# Designing a minibinder for a Bacteroides clarus fucosidase

This site on alpha-L-fucosidase from Bacteroides clarus poses a mixed chemical problem. Exposed strand edges offer backbone hydrogen bonds, aromatic and aliphatic side chains offer surface to bury, and a neighbouring helix carries both positive and negative charge. A 69-residue minibinder has to accommodate all three.

Target sequence: MTAGQIVDNLIDIVSKNGNMMLNVGLRADGSLPETFRDELIKIGNWLKLNGEAIYDTRPFKVYGEGTFSINALVGKKKYADYMYTFTAKDIRFITKENTIYIFILDWPGNGKNIKIQNLNSKEIKNIKSVSFLASREKVRWKQDEDGLYITTPASLIGKYAYAFKVIMK

Starting binder: GLEPDEVLVRFPAFIAESRMREYPDILSIDIELRLGDKLYRGRILSIRRDPEDSNYYIFLIKRLEELPN

Every structure and binding outcome here is computed, not measured. Each candidate makes changes to the template, the best binder so far, and is compared with it.

## Candidate 1

Problem: Does Phe11Tyr/Arg19Met cost any binding to the target?

Solution: Yes, predicted binding falls sharply, and the template stays. In the template, Phe11 on the binder's first strand rests against target Ile70 and Tyr82, while Arg19 on its helix forms a salt bridge with target Asp12. The changes add a hydroxyl at a greasy contact and remove a charge. Either could hurt, but the candidate cannot be placed reliably enough to tell.

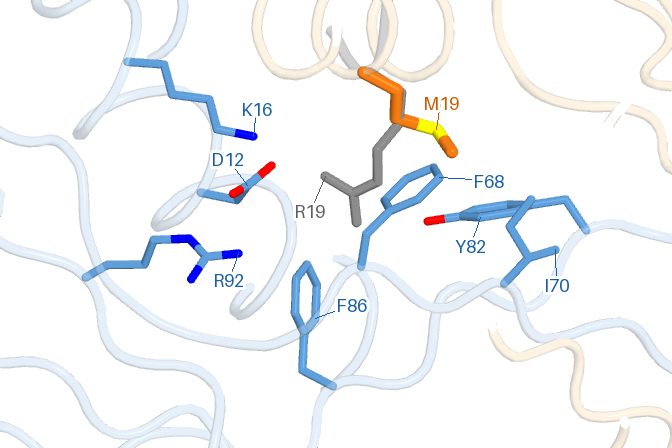
Arg19Met near target Asp12, Lys16, Phe68 and Arg92, with the old side chain gray, the new one orange and target residues blue. Throughout, dashed lines are the polar contacts of just the one model drawn; some don't hold up in repeat predictions, and the text doesn't count them.

## Candidate 2

Problem: Does Phe11Ile/Ile31Met raise binding?

Solution: It does, in the prediction, and both changes carry forward. Ile11 keeps the contacts with target Ile70 and Tyr82. On the binder's second strand, Met31 reaches target Ile70 as well as Phe68. Binder Ile29 and Phe59 join this cluster, although binder Arg10 loses its salt bridge to target Asp81. Better nonpolar packing probably outweighs that loss, with the credit belonging to the pair.

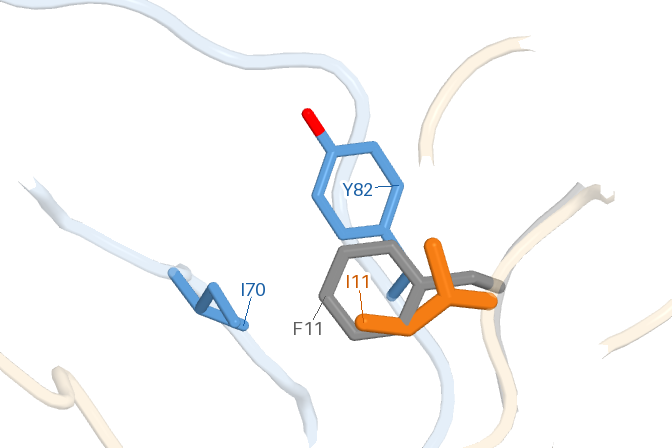
Phe11Ile beside target Ile70 and Tyr82.

## Candidate 3

Problem: Is Ile15Arg/Tyr23His an upgrade over the template?

Solution: Yes, it is a predicted upgrade and becomes the template. On the binder's helix, Arg15 lies against target Tyr82 and Tyr84 as isoleucine did, and adds a salt bridge to Asp12 and a hydrogen bond to Tyr82. Arginine's greasy stem and charged tip seem to suit this mixed patch. In the following loop, His23 keeps touching target Phe68 but gives up a hydrogen bond to Tyr63.

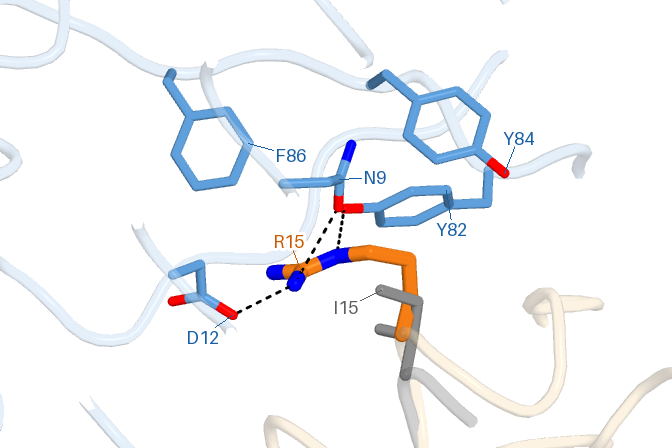
Ile15Arg among target Asp12, Tyr82, Tyr84 and Phe86.

## Candidate 4

Problem: Is binding preserved, improved or reduced following Ser18Gly/Tyr56Phe?

Solution: Predicted binding is reduced, so neither change is kept. Ser18 on the binder's helix hydrogen-bonds to target Asp12 and Lys16, which glycine cannot do with no side chain. Position 56, on the fourth strand, has no lasting target contact either way. The missing serine hydroxyl is the likelier cause, though it is not tested alone.

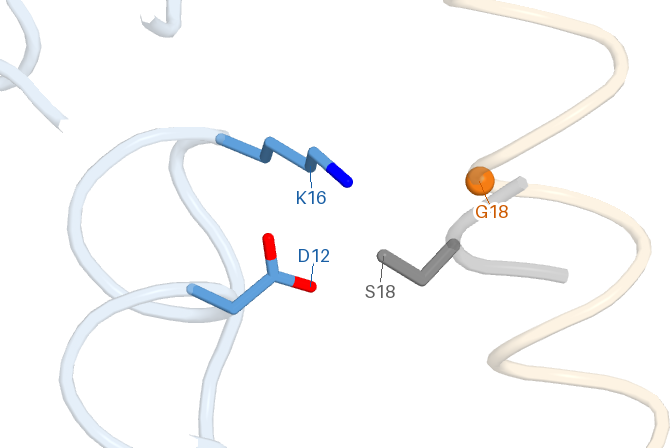
Ser18Gly opposite target Asp12 and Lys16.

## Candidate 5

Problem: Does Phe14Gln/Ser18Gly raise, lower or preserve binding?

Solution: It lowers predicted binding, and the template stands. Phe14 on the binder's helix lies against target Met1, Asn9 and Tyr84. Gln14 instead touches target Ile13 and hydrogen-bonds to the backbone of target Asn19, while Gly18 again forfeits serine's bonds. The new contacts apparently do not repay these losses.

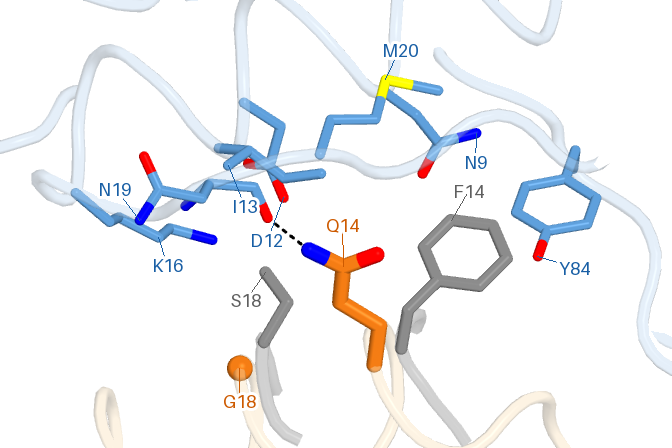
Phe14Gln/Ser18Gly near target Asn9, Asp12, Ile13, Lys16, Asn19 and Tyr84.

## Candidate 6

Problem: How does Phe14Gln alone alter recognition of the target?

Solution: Modelled recognition worsens, so Phe14 stays. Here glutamine finds no stable partner, and binder Ser18 loses its hydrogen bond to target Lys16. This change is harmful by itself, probably because a flexible amide cannot replace a broad ring against target Met1, Asn9 and Tyr84.

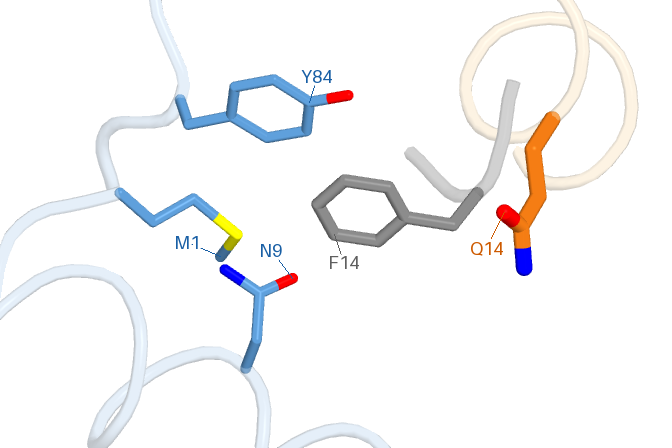
Phe14Gln beside target Met1, Asn9 and Tyr84.

## Candidate 7

Problem: Does Arg15Leu cost any binding?

Solution: Yes, some predicted binding is lost, and Arg15 stays. Leucine still covers target Tyr82 and Tyr84 but cannot make the salt bridge to Asp12 or the hydrogen bond to Tyr82. Binder Arg19 pairs with target Asp12 instead, without rescuing the result. As with the original isoleucine, packing alone seems to leave this position underused.

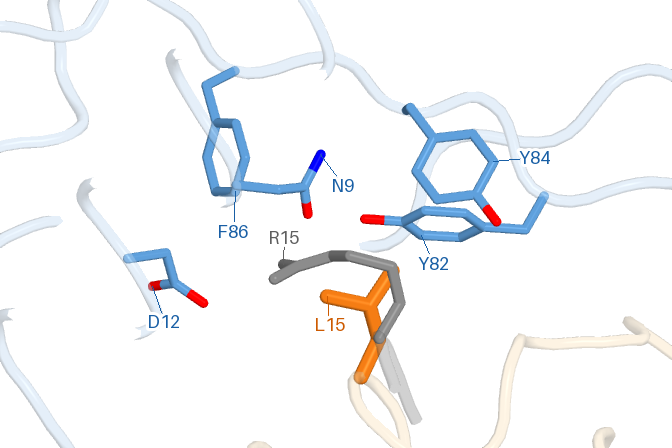
Arg15Leu near target Asp12, Tyr82 and Tyr84.

## Candidate 8

Problem: Does Glu22Tyr/Ile44Ser raise binding?

Solution: No, it lowers predicted binding greatly and is dropped. On the binder's helix, Tyr22 still touches target Lys16 and Tyr63, but trades glutamate's salt bridge with Lys16 for a hydrogen bond to its backbone. On the third strand, small, polar Ser44 loses isoleucine's contact with target Phe68. Both losses could contribute.

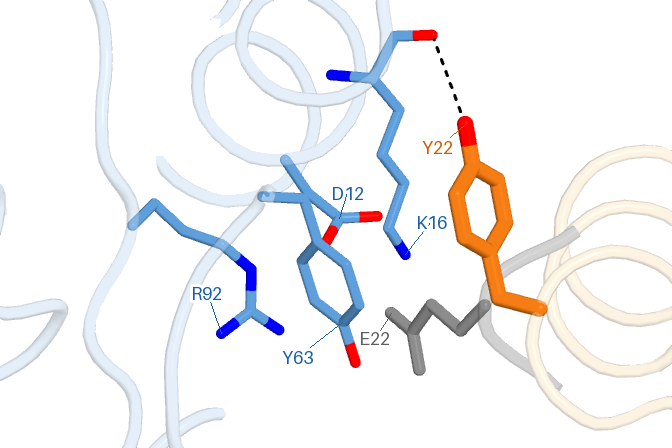
Glu22Tyr among target Asp12, Lys16, Tyr63 and Arg92.

## Candidate 9

Problem: Is Arg21Ile an upgrade over the template?

Solution: Yes, it is an expected upgrade, and Ile21 carries forward. Arg21 on the binder's helix has no persistent target contact, whereas isoleucine settles against target Lys16. Lysine has a hydrocarbon stem beneath its charge, so a nonpolar neighbour can plausibly pack there while avoiding the repulsion that arginine risks.

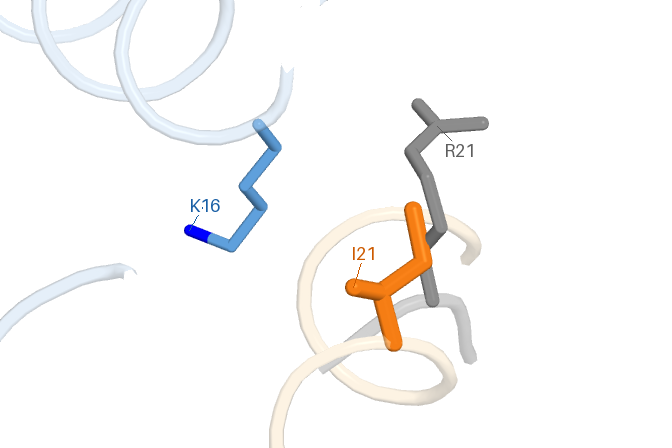
Arg21Ile next to target Lys16.

## Candidate 10

Problem: Is binding preserved, improved or reduced following Ile21Arg/Met31Pro?

Solution: Computed binding is reduced, and the template holds. Arg21 only grazes target Lys16, undoing the previous gain. Pro31 keeps target Phe68 but loses Ile70, as does binder Ile11, although binder Ile61 now reaches it. Proline also fits poorly within strands, but the return to arginine may be enough to explain the decline.

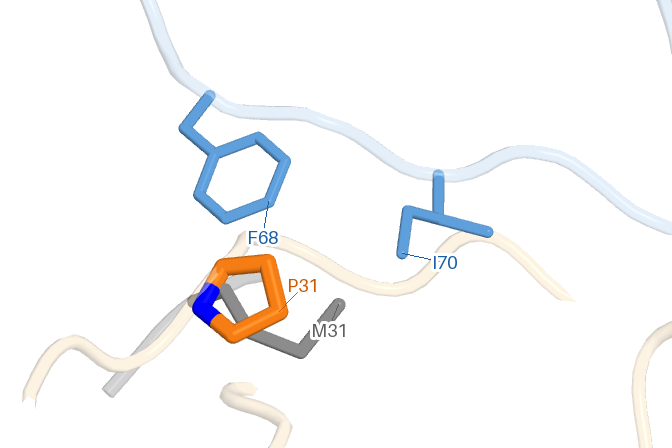
Met31Pro beside target Phe68 and Ile70.

## Candidate 11

Problem: Does Leu8Asn/Ile11Glu raise, lower or preserve binding?

Solution: It lowers predicted binding steeply and is set aside. On the template's first strand, Leu8 touches target Tyr79 and bonds to Ala80 through its backbone, while Ile11 meets target Ile70 and Tyr82. The candidate yields no trustworthy arrangement with the target. Burying an amide and a charge at these nonpolar contacts is probably costly.

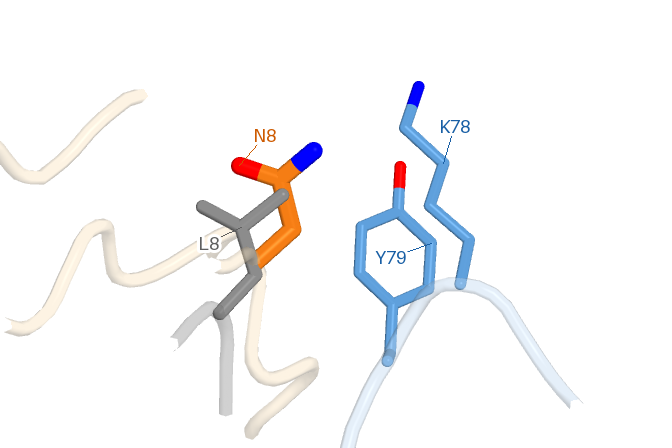
Leu8Asn, laid onto the template's pose, near target Lys78 and Tyr79.

## Candidate 12

Problem: How does His23Arg/Leu35Phe alter recognition of the target?

Solution: Predicted recognition worsens greatly, so the template remains. Binder His23 rests on target Phe68, and Leu35, on the second strand, on target Val74. Arginine removes a ring at one contact and phenylalanine adds bulk at the other. With the candidate's placement uncertain, contacts cannot show which matters.

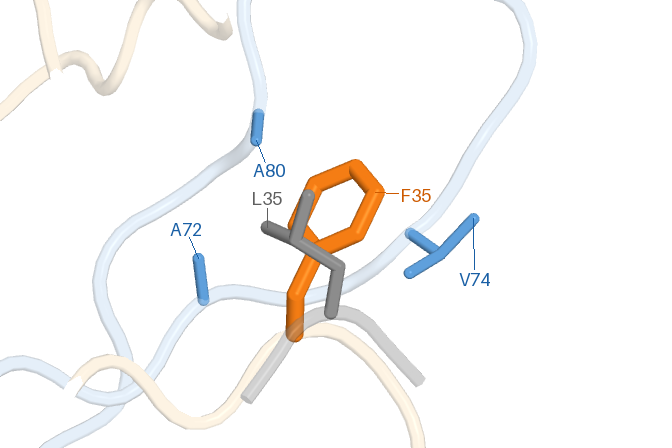
Leu35Phe near target Ala72, Val74 and Ala80.

## Candidate 13

Problem: Does Arg19His/Gly36Met cost any binding?

Solution: No, it gains predicted binding and becomes the template. On the binder's helix, Arg19 touches target Phe68 and bonds to the Ser69 backbone, but sits near positively charged Arg92. His19 loses that bond and that likely repulsion, touches target Phe68 and Ile70, and hydrogen-bonds to Tyr82. In a binder loop, Met36 keeps the backbone bond to target Ala72 and adds contact with Leu73. Either change could supply the gain.

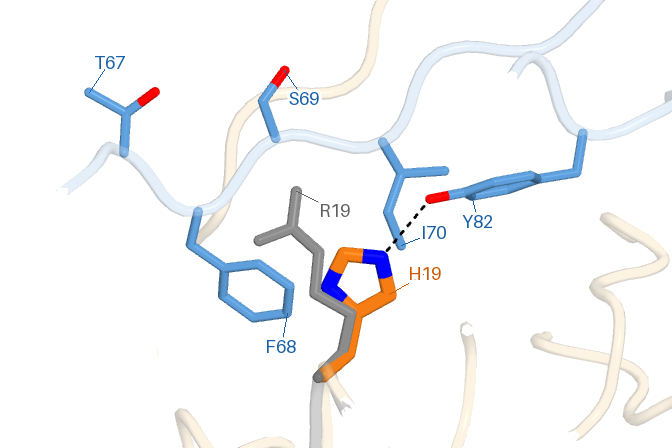
Arg19His among target Phe68, Ser69, Ile70 and Tyr82.

## Candidate 14

Problem: Does Arg10Tyr raise binding?

Solution: No, modelled binding drops heavily, and Arg10 stays. This first-strand arginine lies along target Tyr79, with backbone bonds to Ala80 and Tyr82. Tyr10 touches target Lys77 and Ala80 and bonds to the backbone of Tyr79 and Asp81 instead. Binder Leu8, Arg15 and His19 each lose a contact too, suggesting that the strand pairing slips and disturbs the wider interface.

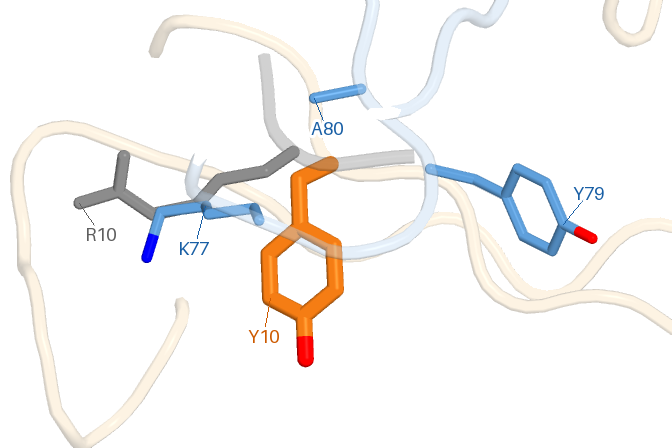
Arg10Tyr beside target Lys77, Tyr79 and Ala80.

## Candidate 15

Problem: Is Glu22Leu/Arg34Gln an upgrade over the template?

Solution: No, it is a large predicted downgrade and is discarded. Leu22 keeps touching target Lys16 and Tyr63 but loses glutamate's salt bridges to Lys16 and Arg92. Binder His19 also lets go of target Ile70 and Tyr82. On the second strand, Gln34 retains arginine's backbone bonds and its contact with target Asn71. Suspicion falls on the missing negative charge, as in candidate 8, though neither isolates it.

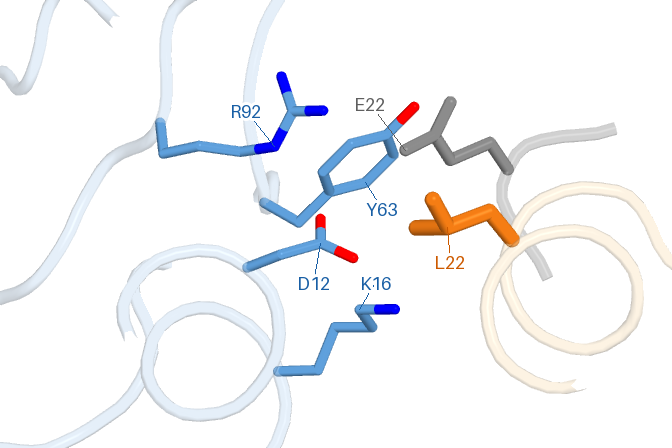
Glu22Leu near target Lys16, Tyr63 and Arg92.

## Candidate 16

Problem: Is binding preserved, improved or reduced following Ser18Arg/Met31Val?

Solution: Expected binding is greatly reduced, and the template stays. Arg18 forms a salt bridge with target Asp12 but brings positive charge close to Lys16, whereas serine bonds to both. Binder Phe14 also loses target Asn9 and Tyr84. Val31 keeps target Phe68 and Ile70 and adds Ser69, so crowding and repulsion at position 18 are the likelier, though unproven, explanation.

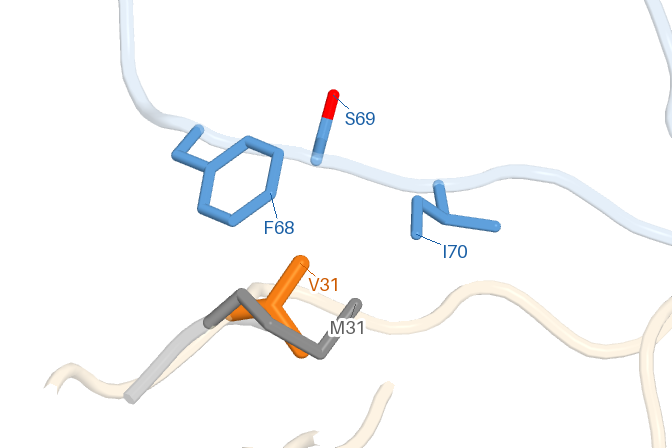
Met31Val beside target Phe68, Ser69 and Ile70.

## Candidate 17

Problem: Does Met31Phe raise, lower or preserve binding?

Solution: It roughly preserves predicted binding, and the template keeps Met31. Phenylalanine covers target Phe68 and Ile70 just as methionine does, while binder His19 loses touch with Ile70. The patch appears to accept either large nonpolar side chain, with no clear reward for a ring.

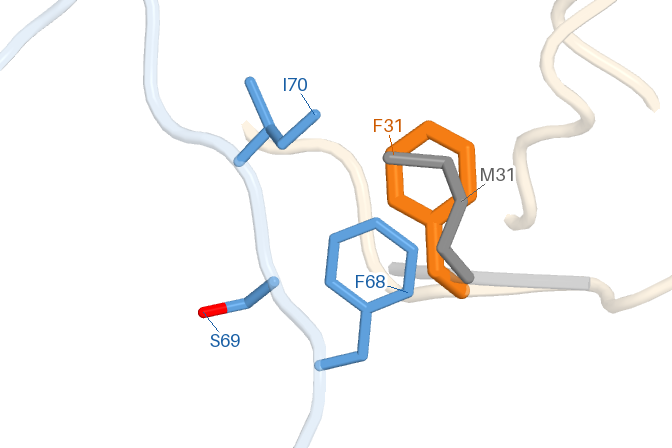
Met31Phe beside target Phe68, Ser69 and Ile70.

## What this target wants from a binder

The best design is candidate 13, which carries Phe11Ile/Ile15Arg/Arg19His/Arg21Ile/Tyr23His/Ile31Met/Gly36Met. It is predicted to bind far better than the starting binder, with a confidently modelled interface.

Final binder: GLEPDEVLVRIPAFRAESHMIEHPDILSIDMELRLMDKLYRGRILSIRRDPEDSNYYIFLIKRLEELPN

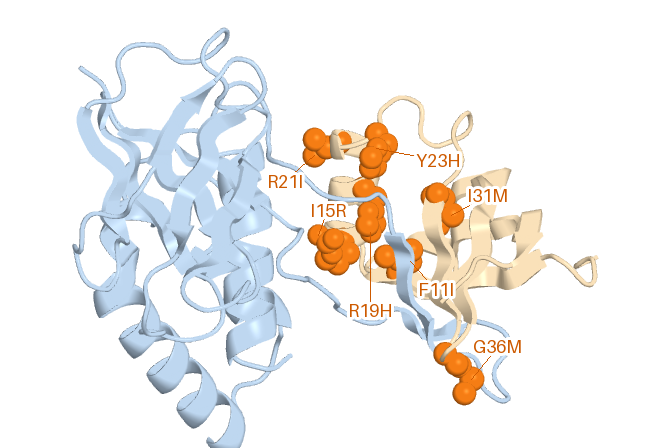
The whole final complex, with the target pale blue, the binder pale orange and side chains that differ from the start as orange spheres.

The predictions favor keeping two strand pairings: binder Leu8 and Arg10 with target Ala80 and Tyr82, and binder Glu32, Arg34 and Met36 with target Phe68, Ile70 and Ala72. They favor nonpolar cover over target Phe68, Ile70 and Tyr82, from binder Ile11, Ile44 and methionine or phenylalanine at 31, flanked by His19 and His23.

On the binder's helix, single changes support an aromatic ring at 14, arginine at 15 to pack and pair with target Asp12, and isoleucine at 21 against target Lys16. Paired changes suggest keeping a small hydrogen-bonding serine at 18 and a negative charge at 22 for target Lys16 and Arg92.

The predictions disfavor tyrosine at binder position 10. Less certainly, they also argue against extra bulk at 35, polar side chains at 8, 11 and 44, and added positive charge beside target Lys16.